# Designing a nanobody against a phage protein

The target is a phage protein, or possibly one domain of it: MIKLEIFNKKEKKKELYEREDTSVIELEEYWKLQEKIREYINTSDDPKKTTILEMQLKFIVKLFDDENITIDFLKKNIPSKKLNDTLVSVFREISPEEYEDEDSGDEEAK

The starting nanobody, numbered sequentially along its chain, is: QVQLVESGGGLVQPGGSLRLSCAASGFTISEYFMTWVRQAPGKGPEWIATITDEGKTFYADSTKGRFTISRDNAKNTLYLQMTSLKPEDTALYYCARNRLPSLYYDYFDYRGPGTQVTVSS

Modelled complex:
């Protein structure tokens, strides 16, 4: 079960979006996303966090396939201090082997 | 099993230099993005520098021009060369392995215990 938690600022409440686990096709799209980000960073003179974020959000929008989940909606309703946790919570469920190390990594740098 | 162990911290006067080392075992550092992070008392973690799998380097504005990230693939060791140190550089410094290709701290799967750097007169 893949979960996306947001704070709906208009309704002033937390909302939880869920979907079934990914298919092999969706896992392949996830690998392509990560390679695209890797290539962008290695080939760009000045890679931008905003460009990387747009790639990640576009993938999540497609993954959930919900008319209420758009890039604009996510940008407006994910608290900035929760952005990284929100992204990791989705990606961890797609490729859990990448997160099944004996000691989990720590988070948070600005 | 993956381990990261930092060393080279200590007490130094303002304007001084230090070289931090991060010895890695259980994986090959040149296959990952590797990152230095620091954390001052009472503050959140601060991203300092990242070196990509291809050897490209990126720096935070606060330390750009004063700090240099590098690695020695034969020794499987990551380095942070620090110069022109200031009191505000006082922090626990730790290295981390990026879980994903990113410039964000939050994509780390492993970090070391850190090495203390104290810049004081």
């Amino acid at each position: 079960m893949i979960k996306l938690e947001i704070f709906n600022k208009k309704e002033k409440k937390k909302e939880l979006y869920e979907r079934e686990d990914t298919s092999v096709i969706e896992l392949e799209e996830y690998w392509k996303l990560q390679e695209k980000i890797r290539e962008y960073i290695n080939t760009s003179d000045d890679p931008k966090k905003t460009t990387i974020l747009e790639m990640q959000l576009k993938f999540i929008v497609k993954l959930f396939d919900d008319e209420n989940i758009t890039i604009d909606f996510l940008k407006k309703n994910i608290p900035s201090k929760k952005l990284n946790d929100t992204l990791v919570s989705v990606f961890r469920e797609i490729s859990p082997e990448e997160y099944e190390d004996e000691d989990s990594g720590d988070e948070e740098a600005k | 099993q993956v381990q990261l162990v930092e060393s080279g911290g200590g007490l130094v006067q303002p304007g001084g230099s230090l070289r931090l080392s991060c010895a890695a075992s259980g994986f090959t550092i040149s296959e990952y993005f590797m990152t230095w992070v620091r954390q001052a008392p009472g503050k959140g973690p601060e991203w300092i520098a990242t070196i990509t799998d291809e050897g490209k380097t990126f720096y935070a504005d606060s330390t750009k021009g004063r700090f240099t990230i590098s690695r020695d693939n034969a020794k499987n060791t990551l380095y942070l060369q620090m110069t022109s140190l200031k009191p505000e550089d006082t922090a626990l410094y730790y290295c981390a392995r990026n879980r994903l290709p990113s410039l964000y701290y939050d994509y780390f799967d492993y970090r070391g215990p850190g090495t203390q750097v104290t810049v004081s007169s």

Every structure and every rise or fall in binding described here is a computed prediction, unconfirmed by experiment.

## CDR3, the target's acidic tail and the edge of CDR2

What happens with Tyr104Asn + Asp109Arg, when the binder's Tyr104 rests on target Lys49 and its Asp109 only grazes target Glu98, Asp101 and Asp103? The pair is predicted to be neutral, so the starting design remains the template, the best design so far. Arg109 forms a salt bridge with target Glu107, while Asn104 merely brushes target Asn84. The new charge pair may offset the lost aromatic packing.

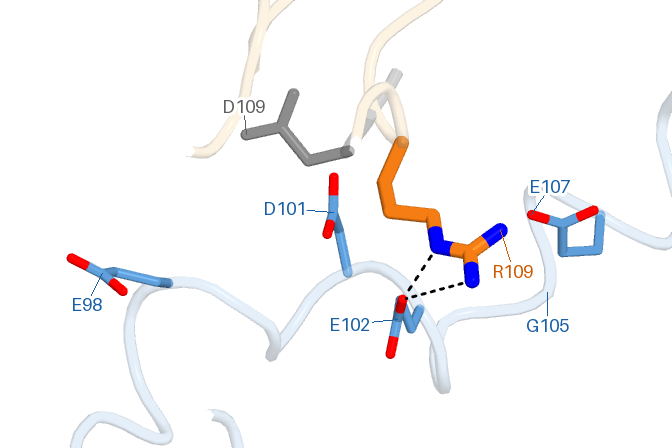
Asp109Arg, with the old side chain gray, the new one orange, and target residues including Glu98, Asp101 and Glu107 blue. Each close-up shows one of several predicted models, with close polar atoms joined by dashes; the text goes by what most predictions agree on, which may be fewer bonds.

The binder's Glu54 pairs with target Arg38, Arg99 lies against target Tyr99, Leu100 against target Gln34, and Leu103 against target Ile41 and Pro47. What does Glu54Arg + Arg99Pro + Leu100Gly + Leu103Asp do? Computed binding goes down sharply, and no reliable complex emerges. Charge repulsion, a reshaped CDR3 and a carboxylate on a nonpolar patch are all plausible causes.

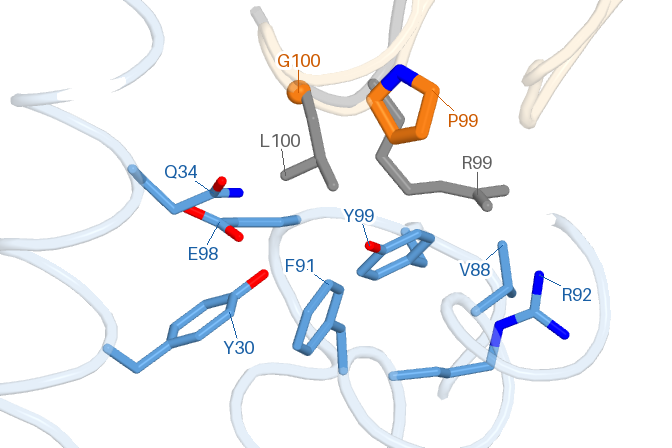
Arg99Pro + Leu100Gly, with target Gln34, Arg92 and Tyr99.

What about Glu54Leu + Tyr104Glu, which replaces the partners of target Arg38 and Lys49? It is predicted to be harmless but no better, and the template stays. In a shifted pose, Leu54 keeps a contact with target Asn42, and Glu104 pairs with target Lys49. Losing a salt bridge in one place and gaining one in another may be an even trade.

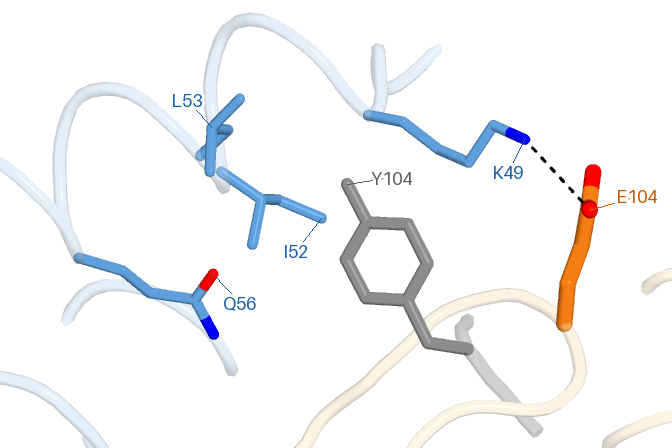
Tyr104Glu, with target Lys49, Ile52 and Gln56.

The binder's Phe33 lies on target Arg38 and Ile41, and its Tyr110 on target Asp101 and Asp103. How does Phe33Tyr + Tyr110Arg fare? It is predicted to be strongly deleterious, leaving the binder without a dependable placement. Arginine would seem to suit the acidic tail, so suspicion falls on the added hydroxyl at position 33, though neither mutation is tested alone.

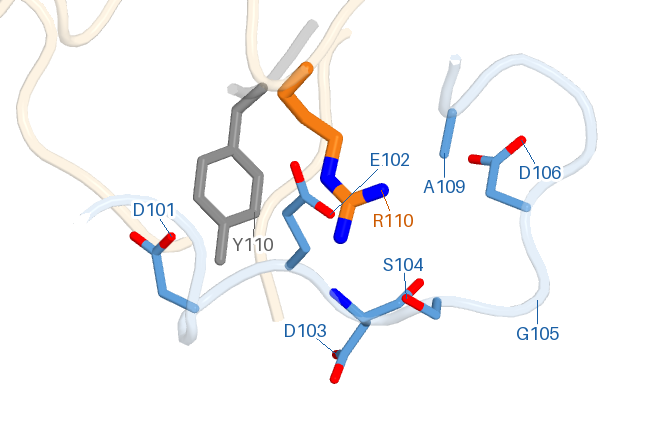
Tyr110Arg, with target Asp101, Asp103 and Asp106.

What follows from Leu100Tyr + Tyr105Lys, where the leucine touches target Gln34 and the tyrosine lies along target Asp106 to Ala109, hydrogen-bonding to the backbone? The design is predicted to be very harmful, and its contacts are too uncertain to read. Extra bulk at position 100 or the missing ring at 105 could be responsible.

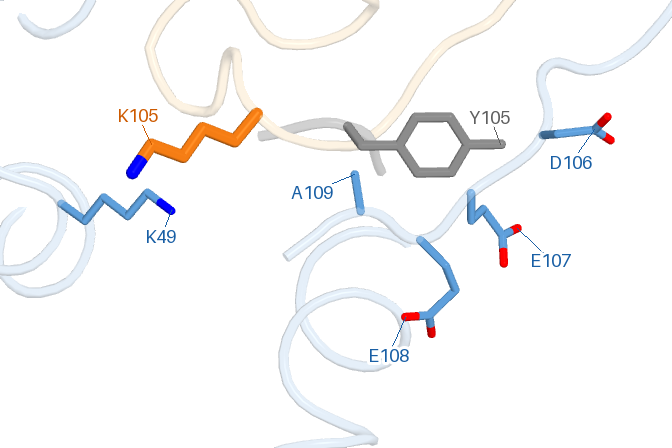
Tyr105Lys laid onto the template's pose, with target Asp106, Glu107 and Glu108.

And Glu54Gly + Asp109Arg, which removes the glutamate paired with target Arg38 and the aspartate skirting the acidic tail? Computed binding goes up, and this design becomes the template. The new residues make only glancing contacts, Gly54 with target Asn42 and Arg109 with target Glu102 and Asp103. The pose shifts, however: the binder's Arg99 leaves target Tyr99 to pair with target Asp85 and lie on Val88, while its Leu100 settles on target Asn84, Leu87, Val88 and Phe91. The gain may come from this more hydrophobic seat for CDR3.

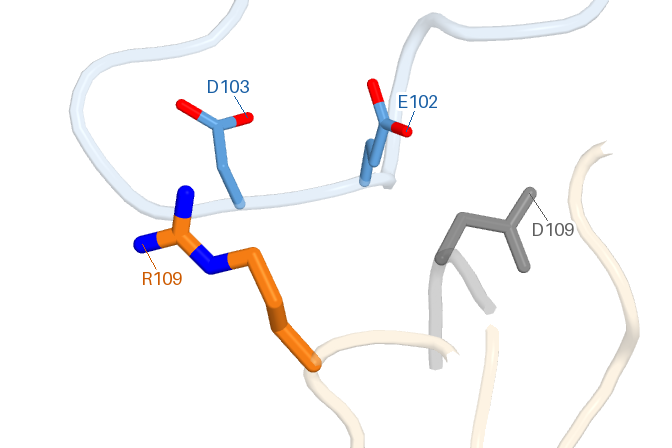
Asp109Arg, with the old binder laid onto the new pose beside target Glu102 and Asp103.

## The target surfaces around Ile41 and Val88

The binder's Lys56 hydrogen-bonds to the backbone of target Ile41 and Ser44, while its Arg109 hardly reaches the tail. What comes of Lys56Ser + Arg109Tyr? The result is predicted to be highly deleterious. Ser56 only skims target Ile41 and Asn42, and the binder's Leu103 loses target Pro47, although Tyr109 bonds to the backbone of target Glu97. Serine is probably too short to reach the carbonyls that lysine engages.

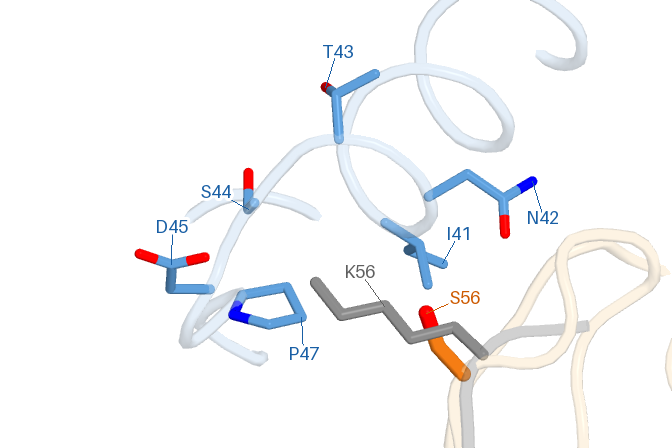
Lys56Ser, with target Ile41, Asn42 and Ser44.

Where does Asp106Asn + Phe108Leu lead, given that the binder's Asp106 touches target Asn84 and its Phe108 has no lasting target contact? Computed binding goes down. The new residues behave much like the old, yet the binder's Arg99 and Leu100 slide back to target Tyr99 and Gln34, and the salt bridge to target Asp85 is lost. One or both of the original residues may help shape CDR3.

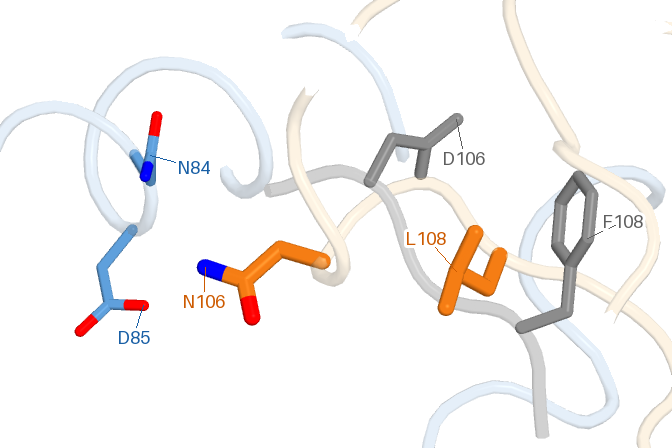
Asp106Asn + Phe108Leu, with the old binder laid onto the new pose beside target Asn84 and Asp85.

In the template, Arg99 pairs with target Asp85, and Leu100 sits on the patch around target Val88 and Phe91. What is the effect of Arg99Lys + Leu100Asp? It is predicted to be severely harmful. Both new residues turn to target Tyr99, and the binder's Leu103 loses target Pro47 and Ile52. Aspartate is costly to bury, which likely disfavors the hydrophobic patch, and lysine may not reproduce arginine's geometry despite sharing its charge.

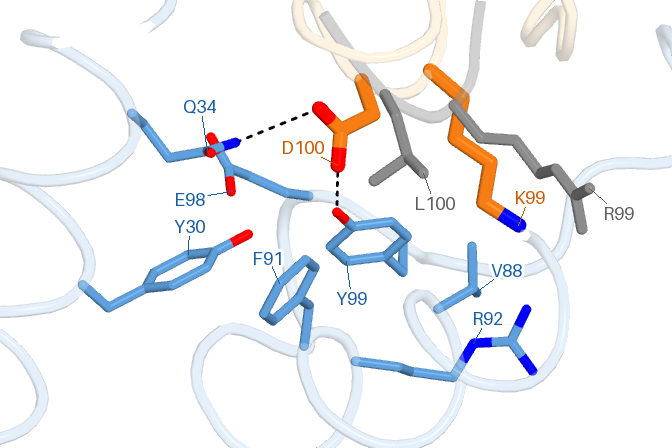
Arg99Lys + Leu100Asp, with target Val88, Phe91 and Tyr99.

How about Gly54Glu + Phe58Tyr + Arg99Asp + Tyr104Ile? On the target, the glycine grazes Asn42, the phenylalanine covers Ile41 and Pro47, the arginine pairs with Asp85 and the tyrosine rests on Lys49. Computed binding goes far down. Glu54 meets target Asn42 and Tyr58 adds a bond to the backbone of target Ile41, but Asp99 and Ile104 scarcely touch the target in the altered pose. Repulsion between the binder's Asp99 and target Asp85 is one plausible contributor.

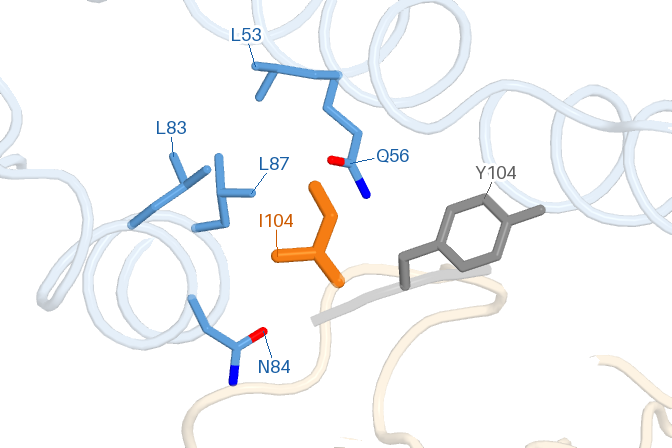
Tyr104Ile, with the old binder laid onto the new pose beside target Gln56, Asn84 and Leu87.

The binder's Leu100 covers the target's Val88 patch, its Leu103 meets target Ile41, Pro47 and Ile52, Tyr104 leans on target Lys49, and Arg109 brushes the tail. What does Leu100Gly + Leu103Gly + Tyr104Trp + Arg109Asp bring? The combination is predicted to be strongly deleterious. Neither the glycines nor Asp109 hold any contact, while Trp104 moves onto the surface Leu103 has vacated. One large ring apparently cannot make up for everything removed.

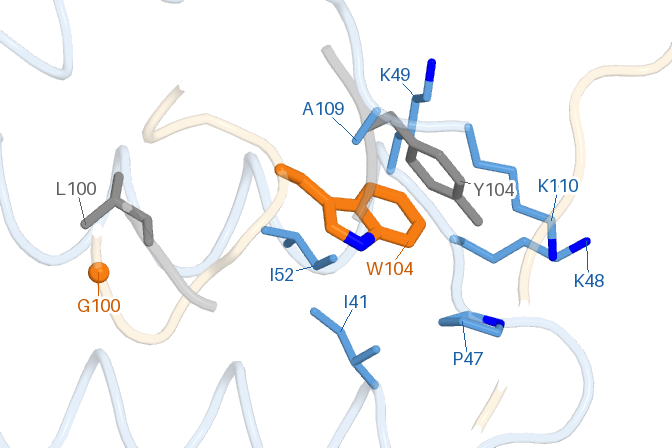
Leu100Gly + Tyr104Trp, with the old binder laid onto the new pose beside target Ile41, Pro47, Lys49 and Ile52.

## The target helix from Gln34 to Asn42

What should we expect of Thr52Asn + Pro101Met + Asp106Tyr + Phe108Lys? The threonine hydrogen-bonds to target Asn42, the proline nestles against target Gln34, Ile37 and Arg38, the aspartate touches target Asn84, and the phenylalanine has no regular target partner. Computed binding goes down steeply, with no trustworthy bound structure. Proline restrains the backbone, so its loss may loosen CDR3, but the other mutations could matter as much.

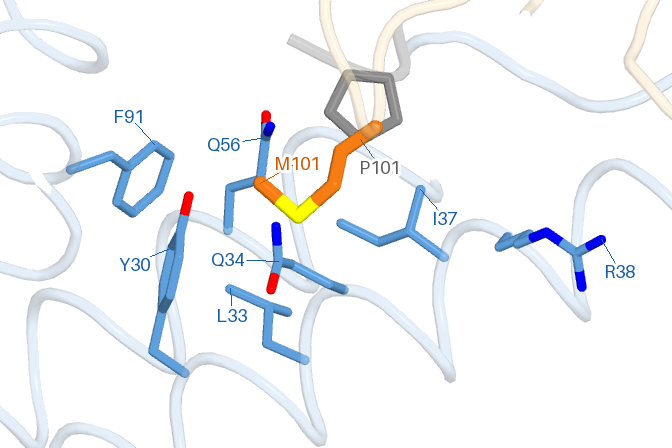
Pro101Met, with target Gln34, Ile37 and Arg38.

The binder's Phe33 and Phe58 both press on target Ile41. How does the interface respond to Phe33Trp + Phe58Tyr? The pair is predicted to be very harmful, and the binder finds no convincing position. Tyr58 keeps its packing in an earlier design, whereas both designs that enlarge Phe33 lack a clear pose. This hints at limited room around position 33, without proving it.

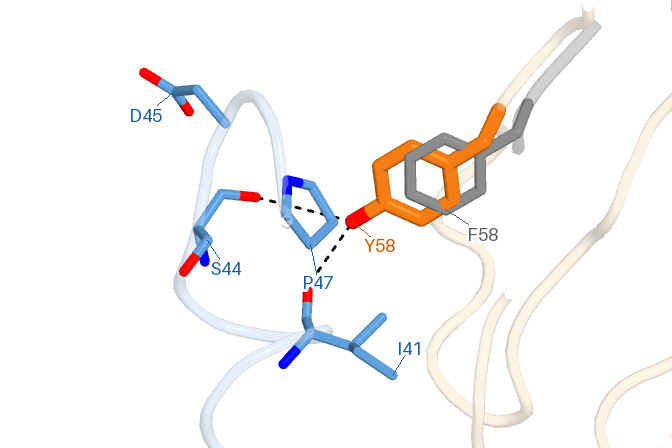
Phe58Tyr, with target Ile41, Ser44 and Pro47.

What of Thr52Tyr + Phe58Tyr + Arg99Glu + Leu103Phe, which alters the hydrogen bond to target Asn42, the salt bridge to target Asp85 and the packing around target Ile41 and Pro47? This design is predicted to be highly deleterious, and its interface cannot be reliably modelled. The larger side chains may crowd the helix, and glutamate at 99 would face a like charge.

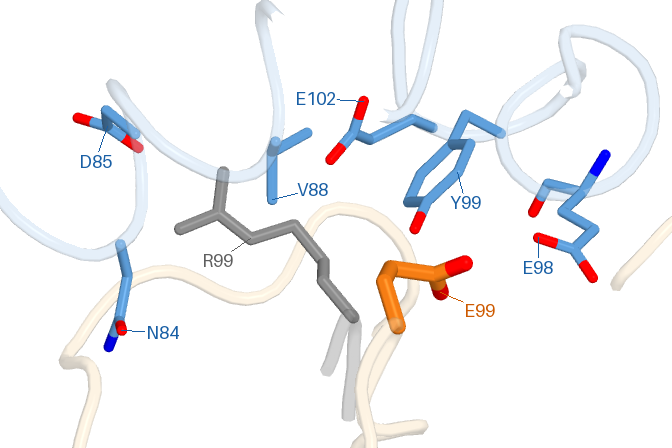
Arg99Glu laid onto the template's pose, with target Asp85, Val88 and Glu98.

The binder's Phe33 lies on target Arg38 and Ile41, and its Arg97 grazes target Glu98; its Tyr105 brushes target Asn84, which its Asp106 meets more fully. Which way does Phe33Leu + Arg97Gly + Tyr105Phe + Asp106Ser go? Computed binding goes down a long way. Leu33 and Ser106 keep only faint contacts, and Gly97 and Phe105 hold none. The binder's Arg99 leaves target Asp85 for a place near the like-charged target Arg38. Thinner packing and a more flexible loop base may both encourage this shift.

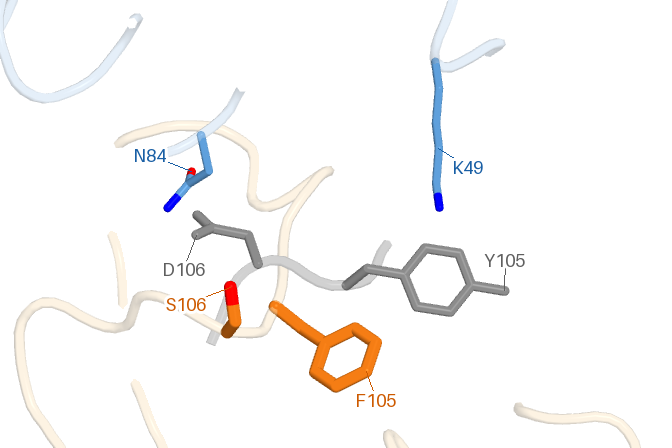
Tyr105Phe + Asp106Ser, with target Lys49 and Asn84.

What does Arg99Gln + Pro101Phe do, replacing the arginine on target Asp85 and Val88 and the proline on target Gln34, Ile37 and Arg38? It is predicted to be severely harmful. Phe101 keeps the proline's partners, but Gln99 moves to target Glu98, and the binder's Leu100 comes off target Asn84, Leu87 and Val88. The likely lesson is that a residue can fit locally while its neighbor loses its seat.

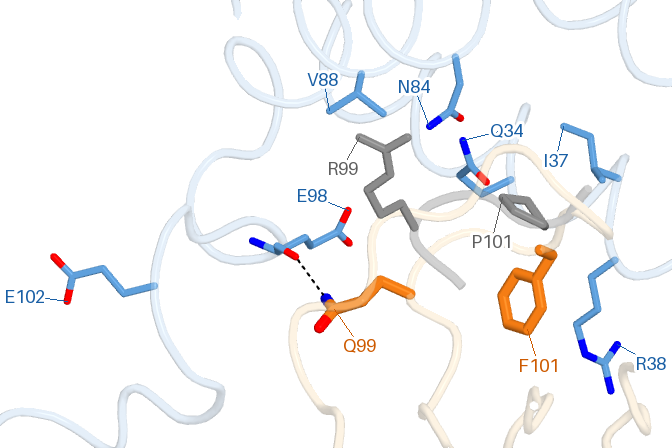
Arg99Gln + Pro101Phe, with target Gln34, Ile37, Arg38 and Glu98.

## CDR3 beside target Lys49, Asn84 and Asp85

The binder's Tyr104 rests on target Lys49, its Tyr105 just reaches target Asn84, and its Glu31 and Tyr110 have no stable partners. How does Glu31Ser + Tyr104Asn + Tyr105Phe + Tyr110Asn turn out? It is predicted to be beneficial and becomes the template. Asn104 hydrogen-bonds to target Lys49 and Asn84, while Ser31, Phe105 and Asn110 make little or no contact. The binder's Tyr107 gains packing on target Asn84 and a hydrogen bond to target Asp85.

An amide can both donate and accept hydrogen bonds, which may suit this polar spot. Tyr104Asn also appears in the neutral first design, without these bonds, so any benefit probably depends on the pose or the accompanying mutations.

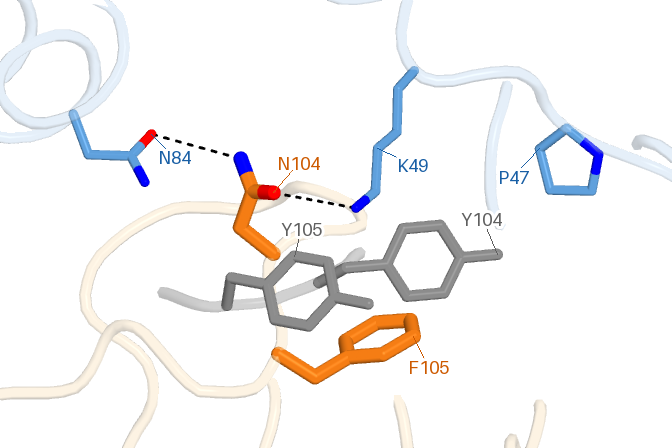
Tyr104Asn + Tyr105Phe, with target Pro47, Lys49 and Asn84.

What happens with Asp53Glu + Arg99Tyr + Ser102Ile + Tyr107Trp? On the target, the aspartate bonds to Arg38 and Asn42, the arginine now lies on Val88 near Arg92, the serine grazes Ile41, and the tyrosine bonds to Asn84 and Asp85. Computed binding goes down drastically, no credible complex forms, and the template stays. Every replacement is larger than the original, so crowding is a reasonable guess.

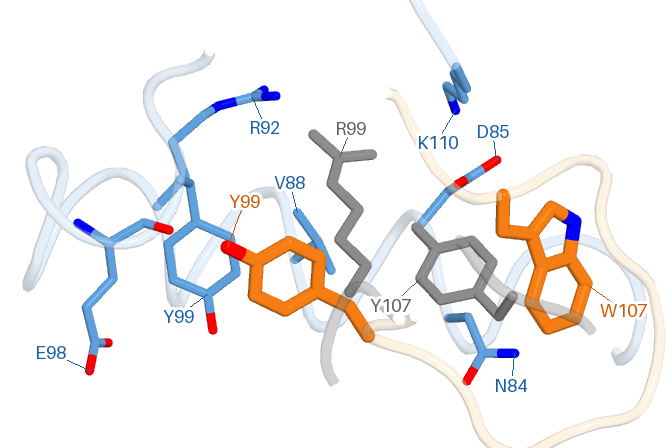
Arg99Tyr + Tyr107Trp laid onto the template's pose, with target Asn84, Asp85, Val88 and Arg92.

## The whole interface

The best design carries Glu31Ser + Glu54Gly + Tyr104Asn + Tyr105Phe + Asp109Arg + Tyr110Asn and is predicted to bind far better than the start: QVQLVESGGGLVQPGGSLRLSCAASGFTISSYFMTWVRQAPGKGPEWIATITDGGKTFYADSTKGRFTISRDNAKNTLYLQMTSLKPEDTALYYCARNRLPSLNFDYFRNRGPGTQVTVSS

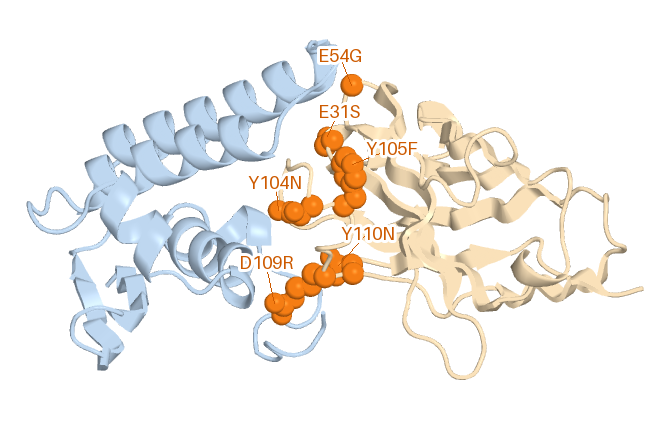
The final complex, with the target pale blue, the binder pale orange and the side chains that differ from the start as orange spheres.

What, then, does this target want? The predictions favor nonpolar side chains of the original size around target Ile41 and Pro47, supplied by the binder's Phe33, Phe58 and Leu103. They also favor a compact Pro101 against target Gln34, Ile37 and Arg38, and a hydrophobic Leu100 on target Val88 and Phe91.

Around this packing, they favor polar groups with suitable reach. The binder's Thr52 and Asp53 bond to target Asn42, Asp53 also pairs with target Arg38, and the long Lys56 reaches the target backbone. Its Asn104 links target Lys49 and Asn84, and its Tyr107 engages target Asn84 and Asp85. Arginine remains the preferred choice at binder position 99, although in the final model it lacks the salt bridge to target Asp85 and, like Arg109, lies near the positive target Arg92.

The predictions disfavor designs that put glycine or aspartate in place of the CDR3 leucines, shorten Lys56, or replace Phe33, Arg99 or Pro101, while close contact with the acidic tail appears dispensable. Because every design combines mutations, these preferences are inferences about individual positions.